# Substitutions in an antibody Fv modelled against RbfA

The target is the 30S ribosome-binding factor RbfA from Actinomycetota: MASSRMRRVDEAIREVAADTITKQIKDPRVGFVTVTDVQTTPDLSSARVHVSIFAAPSGPDECLEALNSAHGVVQRELARQLRMKRTPTVEFVIDTTPATAARLEEILEQVDLLDEADPE

The starting Fv, numbered sequentially along each chain, is: VH: EVQLVESGGGVVQPGRSLRLSCAASGFTFSEYLMHWVRQAPGKGPEWVAVINYDGSIKHSADSVKGRFTISRDNSFNTLYLQMNSLGPEDTAVYYCARGPGVGVPGYEPDPMLFWGQGTLVTVSS VL: QSVLTQPPSVSGAPGQRVTISCTGSSSNIGAGEYVHWYQQLPGRAPKLLIFDNSKRRSGVPDRFSGSKSGTSASLAITGLQTEDEAYYYCQSIDDSLQAFVFGGGTKVTVL

This is the structural model for those sequences.
């Protein structure tokens, strides 16, 4: 069961993780990566970041290993950007469930607005 | 406004090479995934290739793998497609298309939000 | 042939409802991949209409709606108008091919 606060924490971590993977993780094993879900413990000790991986050069498992080897980069950005009382330890896992996208539909209004505003 | 203008199409003989360009404006080019998509006459679109923000990650369809190379020059806001060993099956209108921007959570590398007007490539003897 | 299967054509009178099916498989739509829909007017490039199964792009009338179930997706057009006469394409990701895949297209004819 996730509180309103924990939903906001998970959304913030998702945004930072997605941006960090895209801009800062340079390991050649990384393909096209989408963050599909974030589950953070209430005490903020850990965050599990679910990813979908497309076109990884050495396959999804090697990409996942690359992401997990770079978790410190993500954790540093979380500490820098979110001013959390405690920065969670980050673990990446491959999203293997088709139904995980249900939460993403709640966020789609925000993404659509970002897309429309970006060229202006 | 977002604009994508393809160029470099034309009539070429089988086995020859051609390089397509796509000039981008109206957005921060370096922040977006870019695609090439082609459409043969009377057919649906066929995805050709995708390239990430700094060009370090590229992927192409099996039908063109080894023959076509996508690249980008963020200094000139330009996307490229180098097409080698062209055959009649490569005849199509070639579109560049803008994919998702950096840091947009929850999206796969699609959808293709904006498309150019296309440039026609005809491979004919 | 096309990885995603669409009927070649559908037709309806003005004001009526038409639907366009997009049939995939367990390696694309059935694996949970999103479906997007594009409209292509004659002589023009495709334009994104519906993304992420059911979300309308800004400026798209609410008479367009998308849905997904199992290995298939559907685009519905209600209140059909003459300007809706176009080709419509579905698109998804195929996990086995590691490719973006399109349907062959459906021509909507307004009678």
């Amino acid at each position: 069961m996730a509180s309103s606060r924990m939903r906001r924490v998970d959304e913030a971590i998702r945004e930072v993780a997605a941006d960090t993977i895209t801009k800062q993780i340079k390991d050649p094993r990384v393909g096209f990566v989408t963050v599909t879900d974030v589950q953070t413990t209430p005490d903020l000790s850990s965050a599990r970041v679910h990813v979908s991986i497309f076109a990884a050069p050495s396959g999804p498992d090697e990409c996942l290993e690359a992401l997990n080897s770079a978790h410190g980069v993500v954790q540093r950005e979380l500490a820098r950007q979110l001013r959390m009382k405690r920065t969670p330890t980050v673990e990446f896992v491959i999203d293997t469930t088709p139904a995980t996208a249900a939460r993403l539909e709640e966020i789609l209004e925000q993404v659509d607005l970002l897309d429309e505003a970006d060229p202006e | 406004e977002v604009q994508l203008v393809e160029s470099g199409g034309g009539v070429v003989q089988p086995g020859r090479s051609l390089r397509l360009s796509c000039a981008a404006s109206g957005f921060t080019f370096s922040e977006y995934l870019m695609h090439w998509v082609r459409q043969a006459p009377g057919k649906g679109p066929e995805w050709v290739a995708v390239i990430n923000y700094d060009g370090s990650i590229k992927h192409s369809a099996d039908s063109v793998k080894g023959r076509f190379t996508i690249s980008r020059d963020n200094s000139f806001n330009t996307l490229y497609l180098q097409m080698n060993s062209l055959g009649p099956e490569d005849t199509a209108v070639y579109y560049c298309a803008r994919g998702p921007g950096v840091g947009v959570p929850g999206y796969e590398p699609d959808p293709m939000l904006f498309w150019g007007q296309g440039t026609l490539v005809t491979v004919s003897s | 042939q096309s990885v995603l299967t669409q009927p070649p054509s559908v037709s309806g009178a003005p004001g009526q409802r038409v639907t366009i099916s997009c049939t995939g498989s367990s390696s694309n739509i059935g694996a949970g991949e999103y479906v997007h829909w594009y409209q292509q007017l004659p002589g023009r490039a495709p334009k994104l209409l519906i993304f992420d199964n059911s979300k309308r792009r800004s400026g798209v009338p609410d008479r367009f709606s998308g849905s997904k179930s199992g290995t298939s997706a559907s685009l519905a057009i209600t209140g059909l108008q003459t300007e809706d006469e176009a080709y419509y394409y579905c698109q998804s990701i195929d996990d086995s091919l590691q490719a973006f895949v399109f349907g062959g297209g459906t021509k909507v004819t307004v009678l």

Every structure and binding verdict here comes from calculation, and none from experiment.

## VL F100L

What happens when leucine replaces this CDR-L3 phenylalanine?

Result: The substitution is predicted to be strongly deleterious. In the starting design, our first running best, VL F100 rests against target F54, whereas the mutant cannot be placed reliably. Leucine is also hydrophobic, so the broad, flat ring may be what matters.

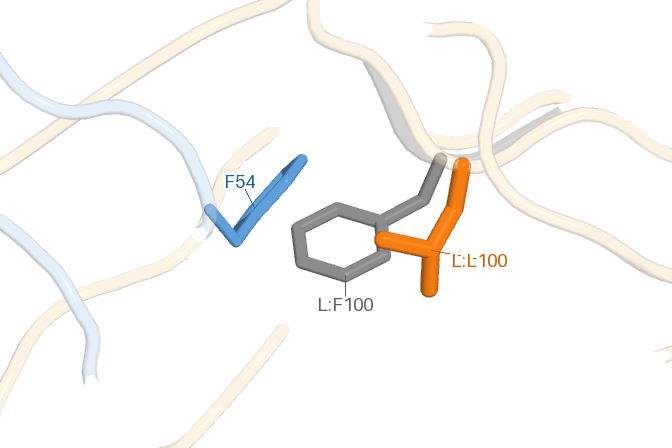
VL F100L is shown beside target F54, with the old side chain gray, the new one orange and the target blue. In every panel, a dashed line is a polar contact in that particular model; the description keeps to bonds found in a majority of the models.

## VH N52V

Can valine stand in for asparagine in CDR-H2?

Result: The calculation heavily disfavors it. VH N52 lies against target F32, and with valine the modelled complex becomes uncertain. A greasy side chain might seem a natural partner for phenylalanine, but valine branches near the backbone and lacks an amide, and either difference could disturb the loop.

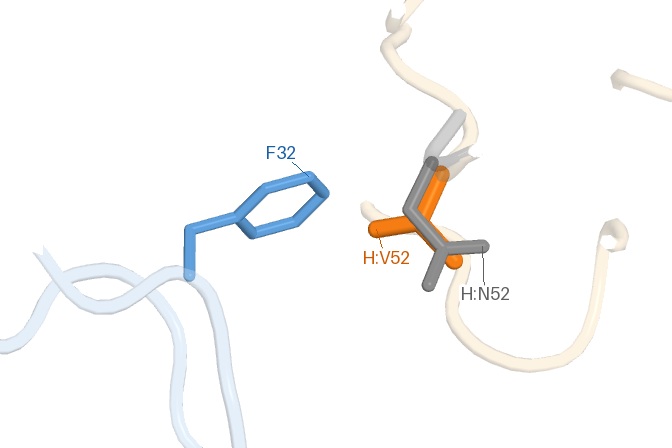
VH N52V is shown near target F32, with the mutant laid onto the earlier pose.

## VH I57Q and VH Y107I

How do glutamine in CDR-H2 and isoleucine in CDR-H3 fare together?

Result: This mutant is far inferior by the score. VH I57 covers target G31 and F32, while VH Y107 touches target V111 and hydrogen-bonds through its backbone to target T34. No dependable pose emerges for the mutant. Added polarity at 57 or the missing ring at 107 could be responsible.

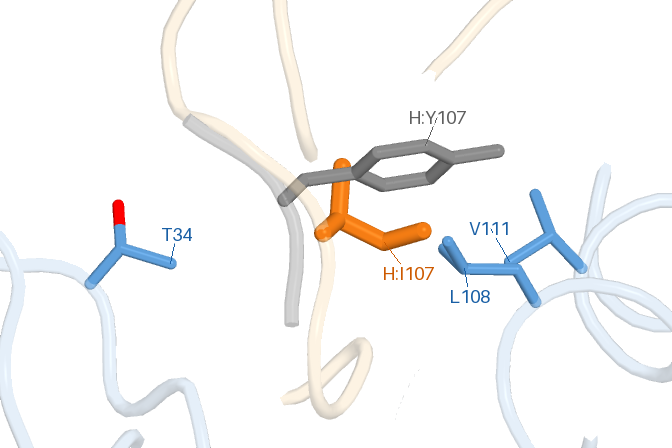
VH Y107I is shown with target T34, L108 and V111.

## VH L113Y

What does tyrosine do in place of this CDR-H3 leucine?

Result: The change is predicted to be neutral, so the running best stands. VH L113 only grazes target D115. With tyrosine the pose shifts, and the ring finds no lasting partner, suggesting that this position contributes little in the starting design.

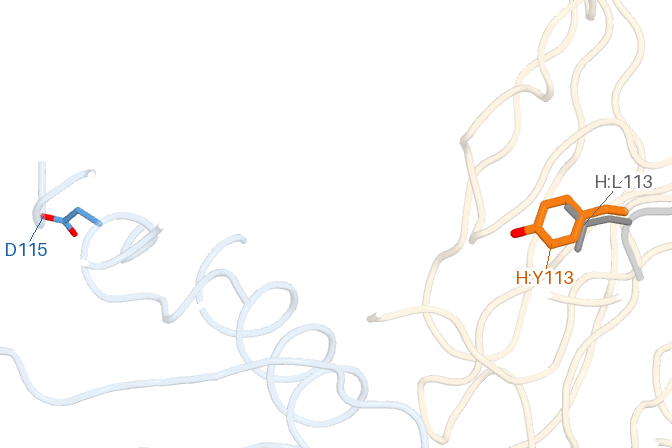
VH L113Y is shown near target D115.

## VH E108V and VL K55I

Suppose two charged residues, in CDR-H3 and CDR-L2, become hydrophobic. What follows?

Result: The pair is predicted to be harmful. VH E108 hydrogen-bonds to target S52, and VL K55 leans on target L108. Valine has no side-chain group to form that hydrogen bond, a plausible cost, but the mutant's pose is unreliable and neither substitution is tested alone.

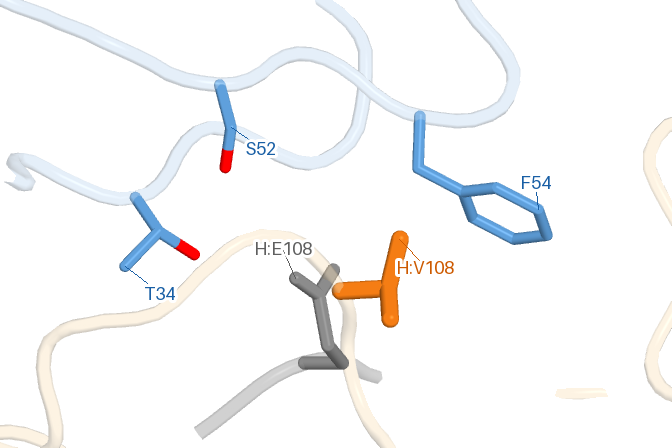
VH E108V is shown with target T34, S52 and F54.

## VH G103D and VL A31V

Is there room for larger side chains in CDR-H3 and CDR-L1?

Result: The calculation disfavors this mutant. VH G103 skims target A18, D19 and T22, and VL A31 brushes target P98. The mutant has no trustworthy placement. Aspartate might crowd the helix or repel target D19, though the valine could also contribute.

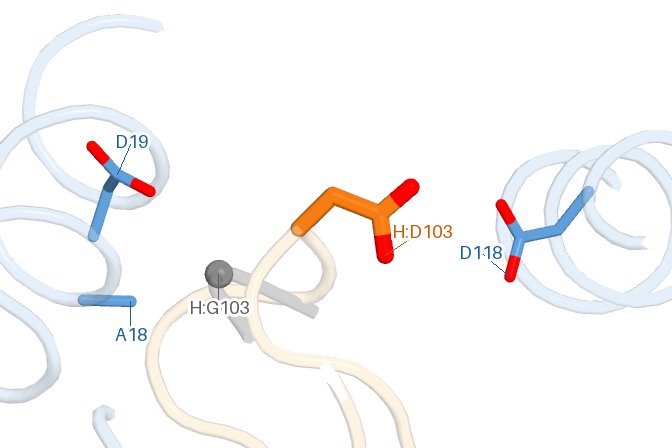
VH G103D is shown near target A18, D19 and D118, with the mutant laid onto the earlier pose.

## VH L33F and VL G30V

What comes of adding bulk to both CDR-H1 and CDR-L1?

Result: The predicted effect is severely deleterious. VH L33 sits against target F32, while VL G30 has no regular partner. The model cannot settle on a complex for the mutant. Phenylalanine may overfill the space around target F32, or losing the flexible glycine may strain CDR-L1.

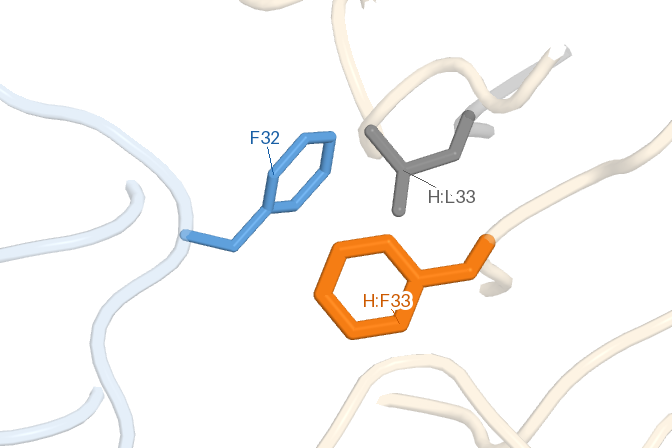
VH L33F is shown beside target F32.

## VL R56H and VL A99Y

How does the design respond to new rings in CDR-L2 and CDR-L3?

Result: By the score, the mutant is inferior. VL R56 makes no consistent contact, and VL A99 just reaches target F54. Tyrosine could crowd the residues already surrounding that phenylalanine, but with two substitutions and an uncertain pose, this remains a guess.

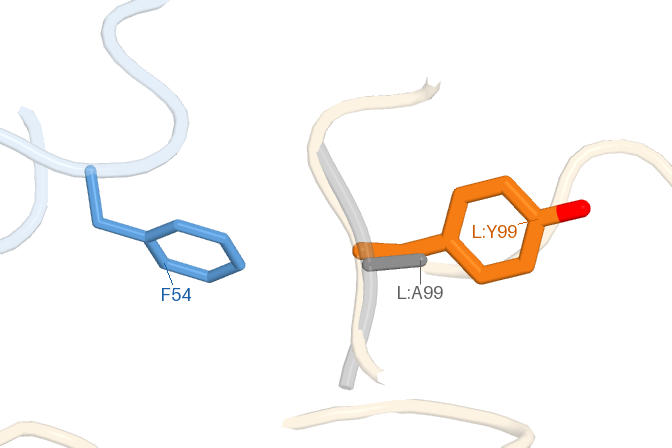
VL A99Y is shown beside target F54.

## VH G106L

Can this CDR-H3 glycine give way to leucine?

Result: Leucine is predicted to be harmful. VH G106 forms a backbone-to-backbone hydrogen bond with target V35, in a strand, and the mutant yields no convincing pose. Such a close approach probably depends on glycine's small size or conformational freedom.

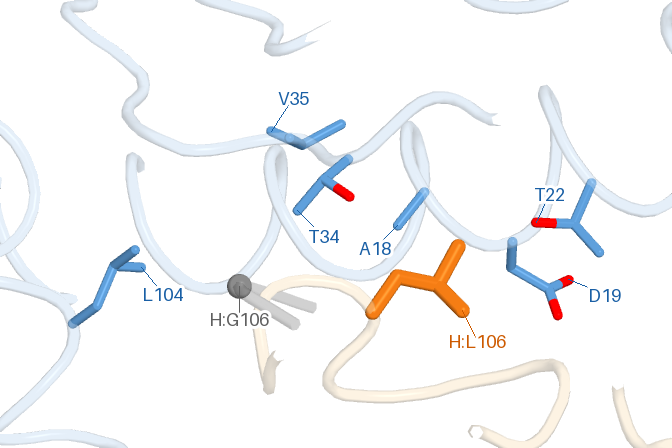
VH G106L is shown among target A18, D19, T22, T34, V35 and L104, with the mutant laid onto the earlier pose.

## VH V102A and VH E108R

What if CDR-H3 has one side chain trimmed and one charge reversed?

Result: The combination is predicted to be beneficial and becomes the running best. VH V102 lies against target T22 and K23, whereas alanine only grazes T22. Arginine at VH 108 keeps the hydrogen bond to target S52. The pose shifts, bringing VH F114 against target E116.

Neither substitution can take the credit alone. Still, glutamate and arginine both reach target S52, so a long polar side chain may matter more here than the sign of its charge.

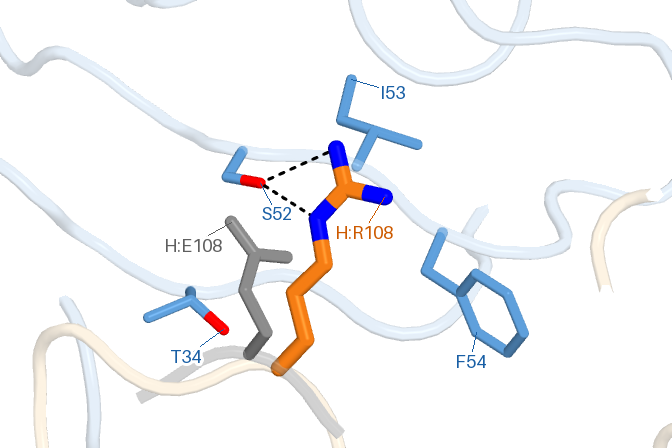
VH E108R is shown with target T34, S52, I53 and F54.

## VH Y53H

Does it matter if this CDR-H2 tyrosine becomes histidine?

Result: The calculation strongly favors histidine, and this mutant is the new running best. Both rings rest on target T22, so that contact does not explain the gain. The pose moves, adding contacts of VH P105 with target E15, VH R108 with target T34, and VL Q98 with target F54, while VH F114 leaves target E116. The smaller ring may let the Fv seat itself better.

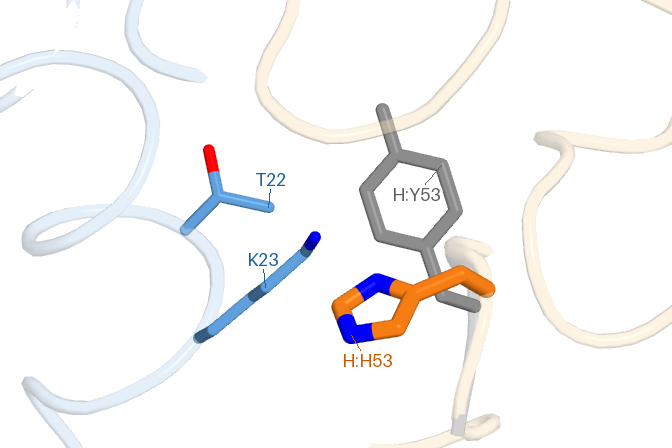
VH Y53H is shown near target T22 and K23, with the old binder laid onto the new pose.

## VL S54W

What does tryptophan bring in place of serine in CDR-L2?

Result: It is predicted to be harmless but no help, and is not kept. The pose shifts, yet neither residue holds a contact with the target. A large hydrophobic surface presumably adds little without a partner to bury it against.

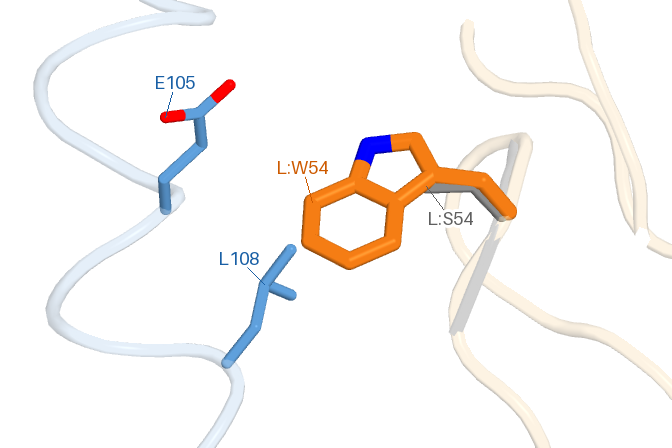
VL S54W is shown near target E105 and L108, with the old binder laid onto the new pose.

## VH P111L and VL K55I

How does the CDR-L2 isoleucine fare when paired with leucine in CDR-H3?

Result: Superior by the score, this mutant takes over as the running best. VL K55 by now only brushes target E105, while isoleucine nestles against target L104, I107 and L108, a hydrophobic patch on a helix. VH 111 has no stable contact as either proline or leucine. In the shifted pose, the VH G103 backbone hydrogen-bonds to target T22, and VH Y107 both touches target Q110 and hydrogen-bonds to its backbone.

The isoleucine's packing is an appealing explanation, but replacing proline may also reshape CDR-H3. VL K55I was disfavored alongside VH E108V in the starting design, so its value may depend on context, or that valine may have masked it.

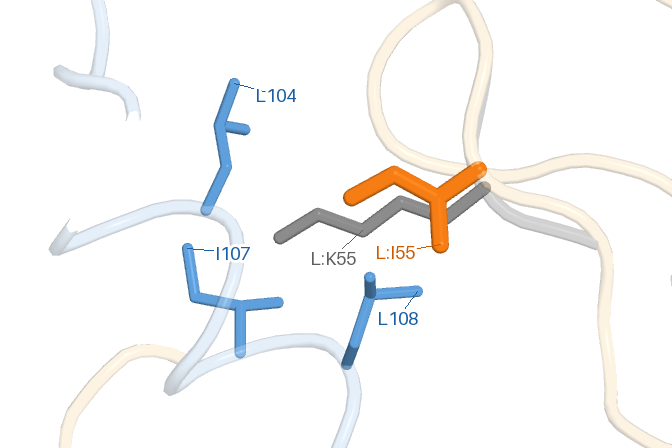
VL K55I is shown with target L104, I107 and L108, with the old binder laid onto the new pose.

## VL S58H

What changes when histidine replaces this CDR-L2 serine?

Result: The substitution is predicted to be neutral, and the running best keeps serine. VL S58 touches target D115 and hydrogen-bonds to it through the backbone, while histidine holds no contact. VH Y107 also loses its bond to target Q110 and its packing on target L114. The contacts do not explain why these losses cost so little.

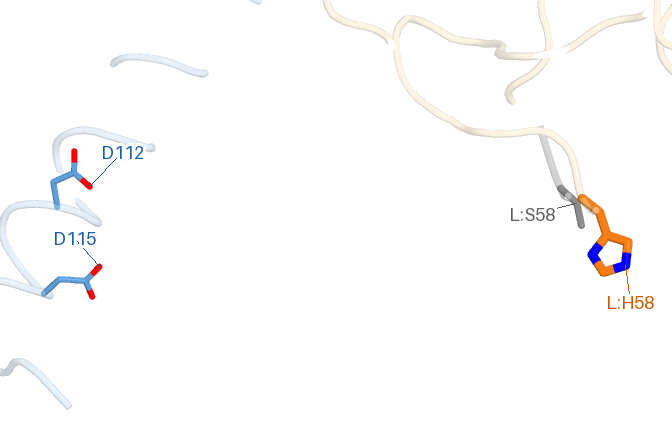
VL S58H is shown near target D112 and D115.

## VH F114Y

Does a hydroxyl on this CDR-H3 ring make a difference?

Result: The calculation shows no clear preference, so phenylalanine stays. VH F114 rests on target A117, whereas tyrosine merely grazes target D118. VH R108 also ceases to lie close to the like-charged target R103. Lost packing and eased repulsion may offset each other.

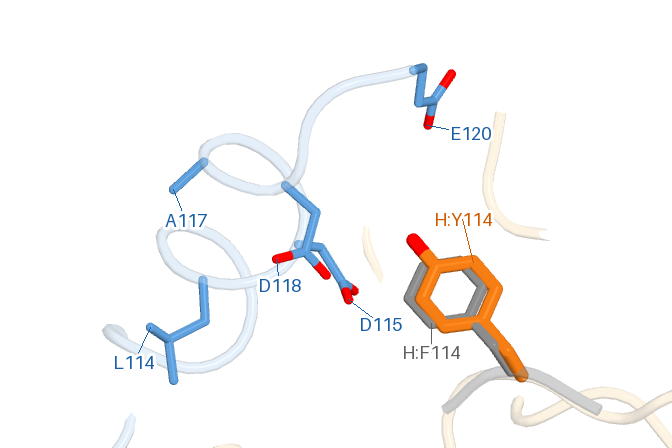
VH F114Y is shown with target L114, D115, A117, D118 and E120.

## The best design and what RbfA wants

The overall best carries VH Y53H, V102A, E108R and P111L with VL K55I. It is far superior to the start by the score, and its interface is modelled with confidence: VH: EVQLVESGGGVVQPGRSLRLSCAASGFTFSEYLMHWVRQAPGKGPEWVAVINHDGSIKHSADSVKGRFTISRDNSFNTLYLQMNSLGPEDTAVYYCARGPGAGVPGYRPDLMLFWGQGTLVTVSS VL: QSVLTQPPSVSGAPGQRVTISCTGSSSNIGAGEYVHWYQQLPGRAPKLLIFDNSIRRSGVPDRFSGSKSGTSASLAITGLQTEDEAYYYCQSIDDSLQAFVFGGGTKVTVL

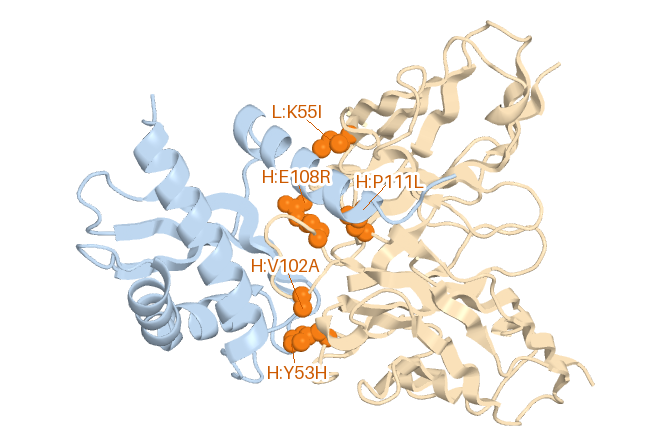
The final complex has the target in pale blue, the binder in pale orange and the substituted side chains as orange spheres.

The predictions favor preserving the packing around two aromatic residues on the target's strands. Target F32 is surrounded by VH L33, V50, N52, I57 and P109, and target F54 by VH H59 and P109 with VL I93 and F100. Keep asparagine at VH 52 and the ring at VL 100.

In CDR-H3, they favor glycine at VH 106 for backbone pairing with target V35. The best design also retains VH G103 beside target T22, VH Y107 bridging strand and helix, and a long polar residue at VH 108 for target S52.

Along the target's helices, histidine is strongly preferred to tyrosine at VH 53. Hydrophobic VL I55 and F51 cover the patch formed by target L104, I107, L108 and V111. Modelled salt bridges complete the interface: VH D54 with target K26, VL R57 with target D115 and D118, and VL K47 with target D118 and E120.

Avoid reshaping the residues around target F32 and F54 or enlarging the contacting CDR-H3 glycines, since every mutant that does so is disfavored, although several carry a second substitution. Expect little from large rings at positions where they find nothing to pack against.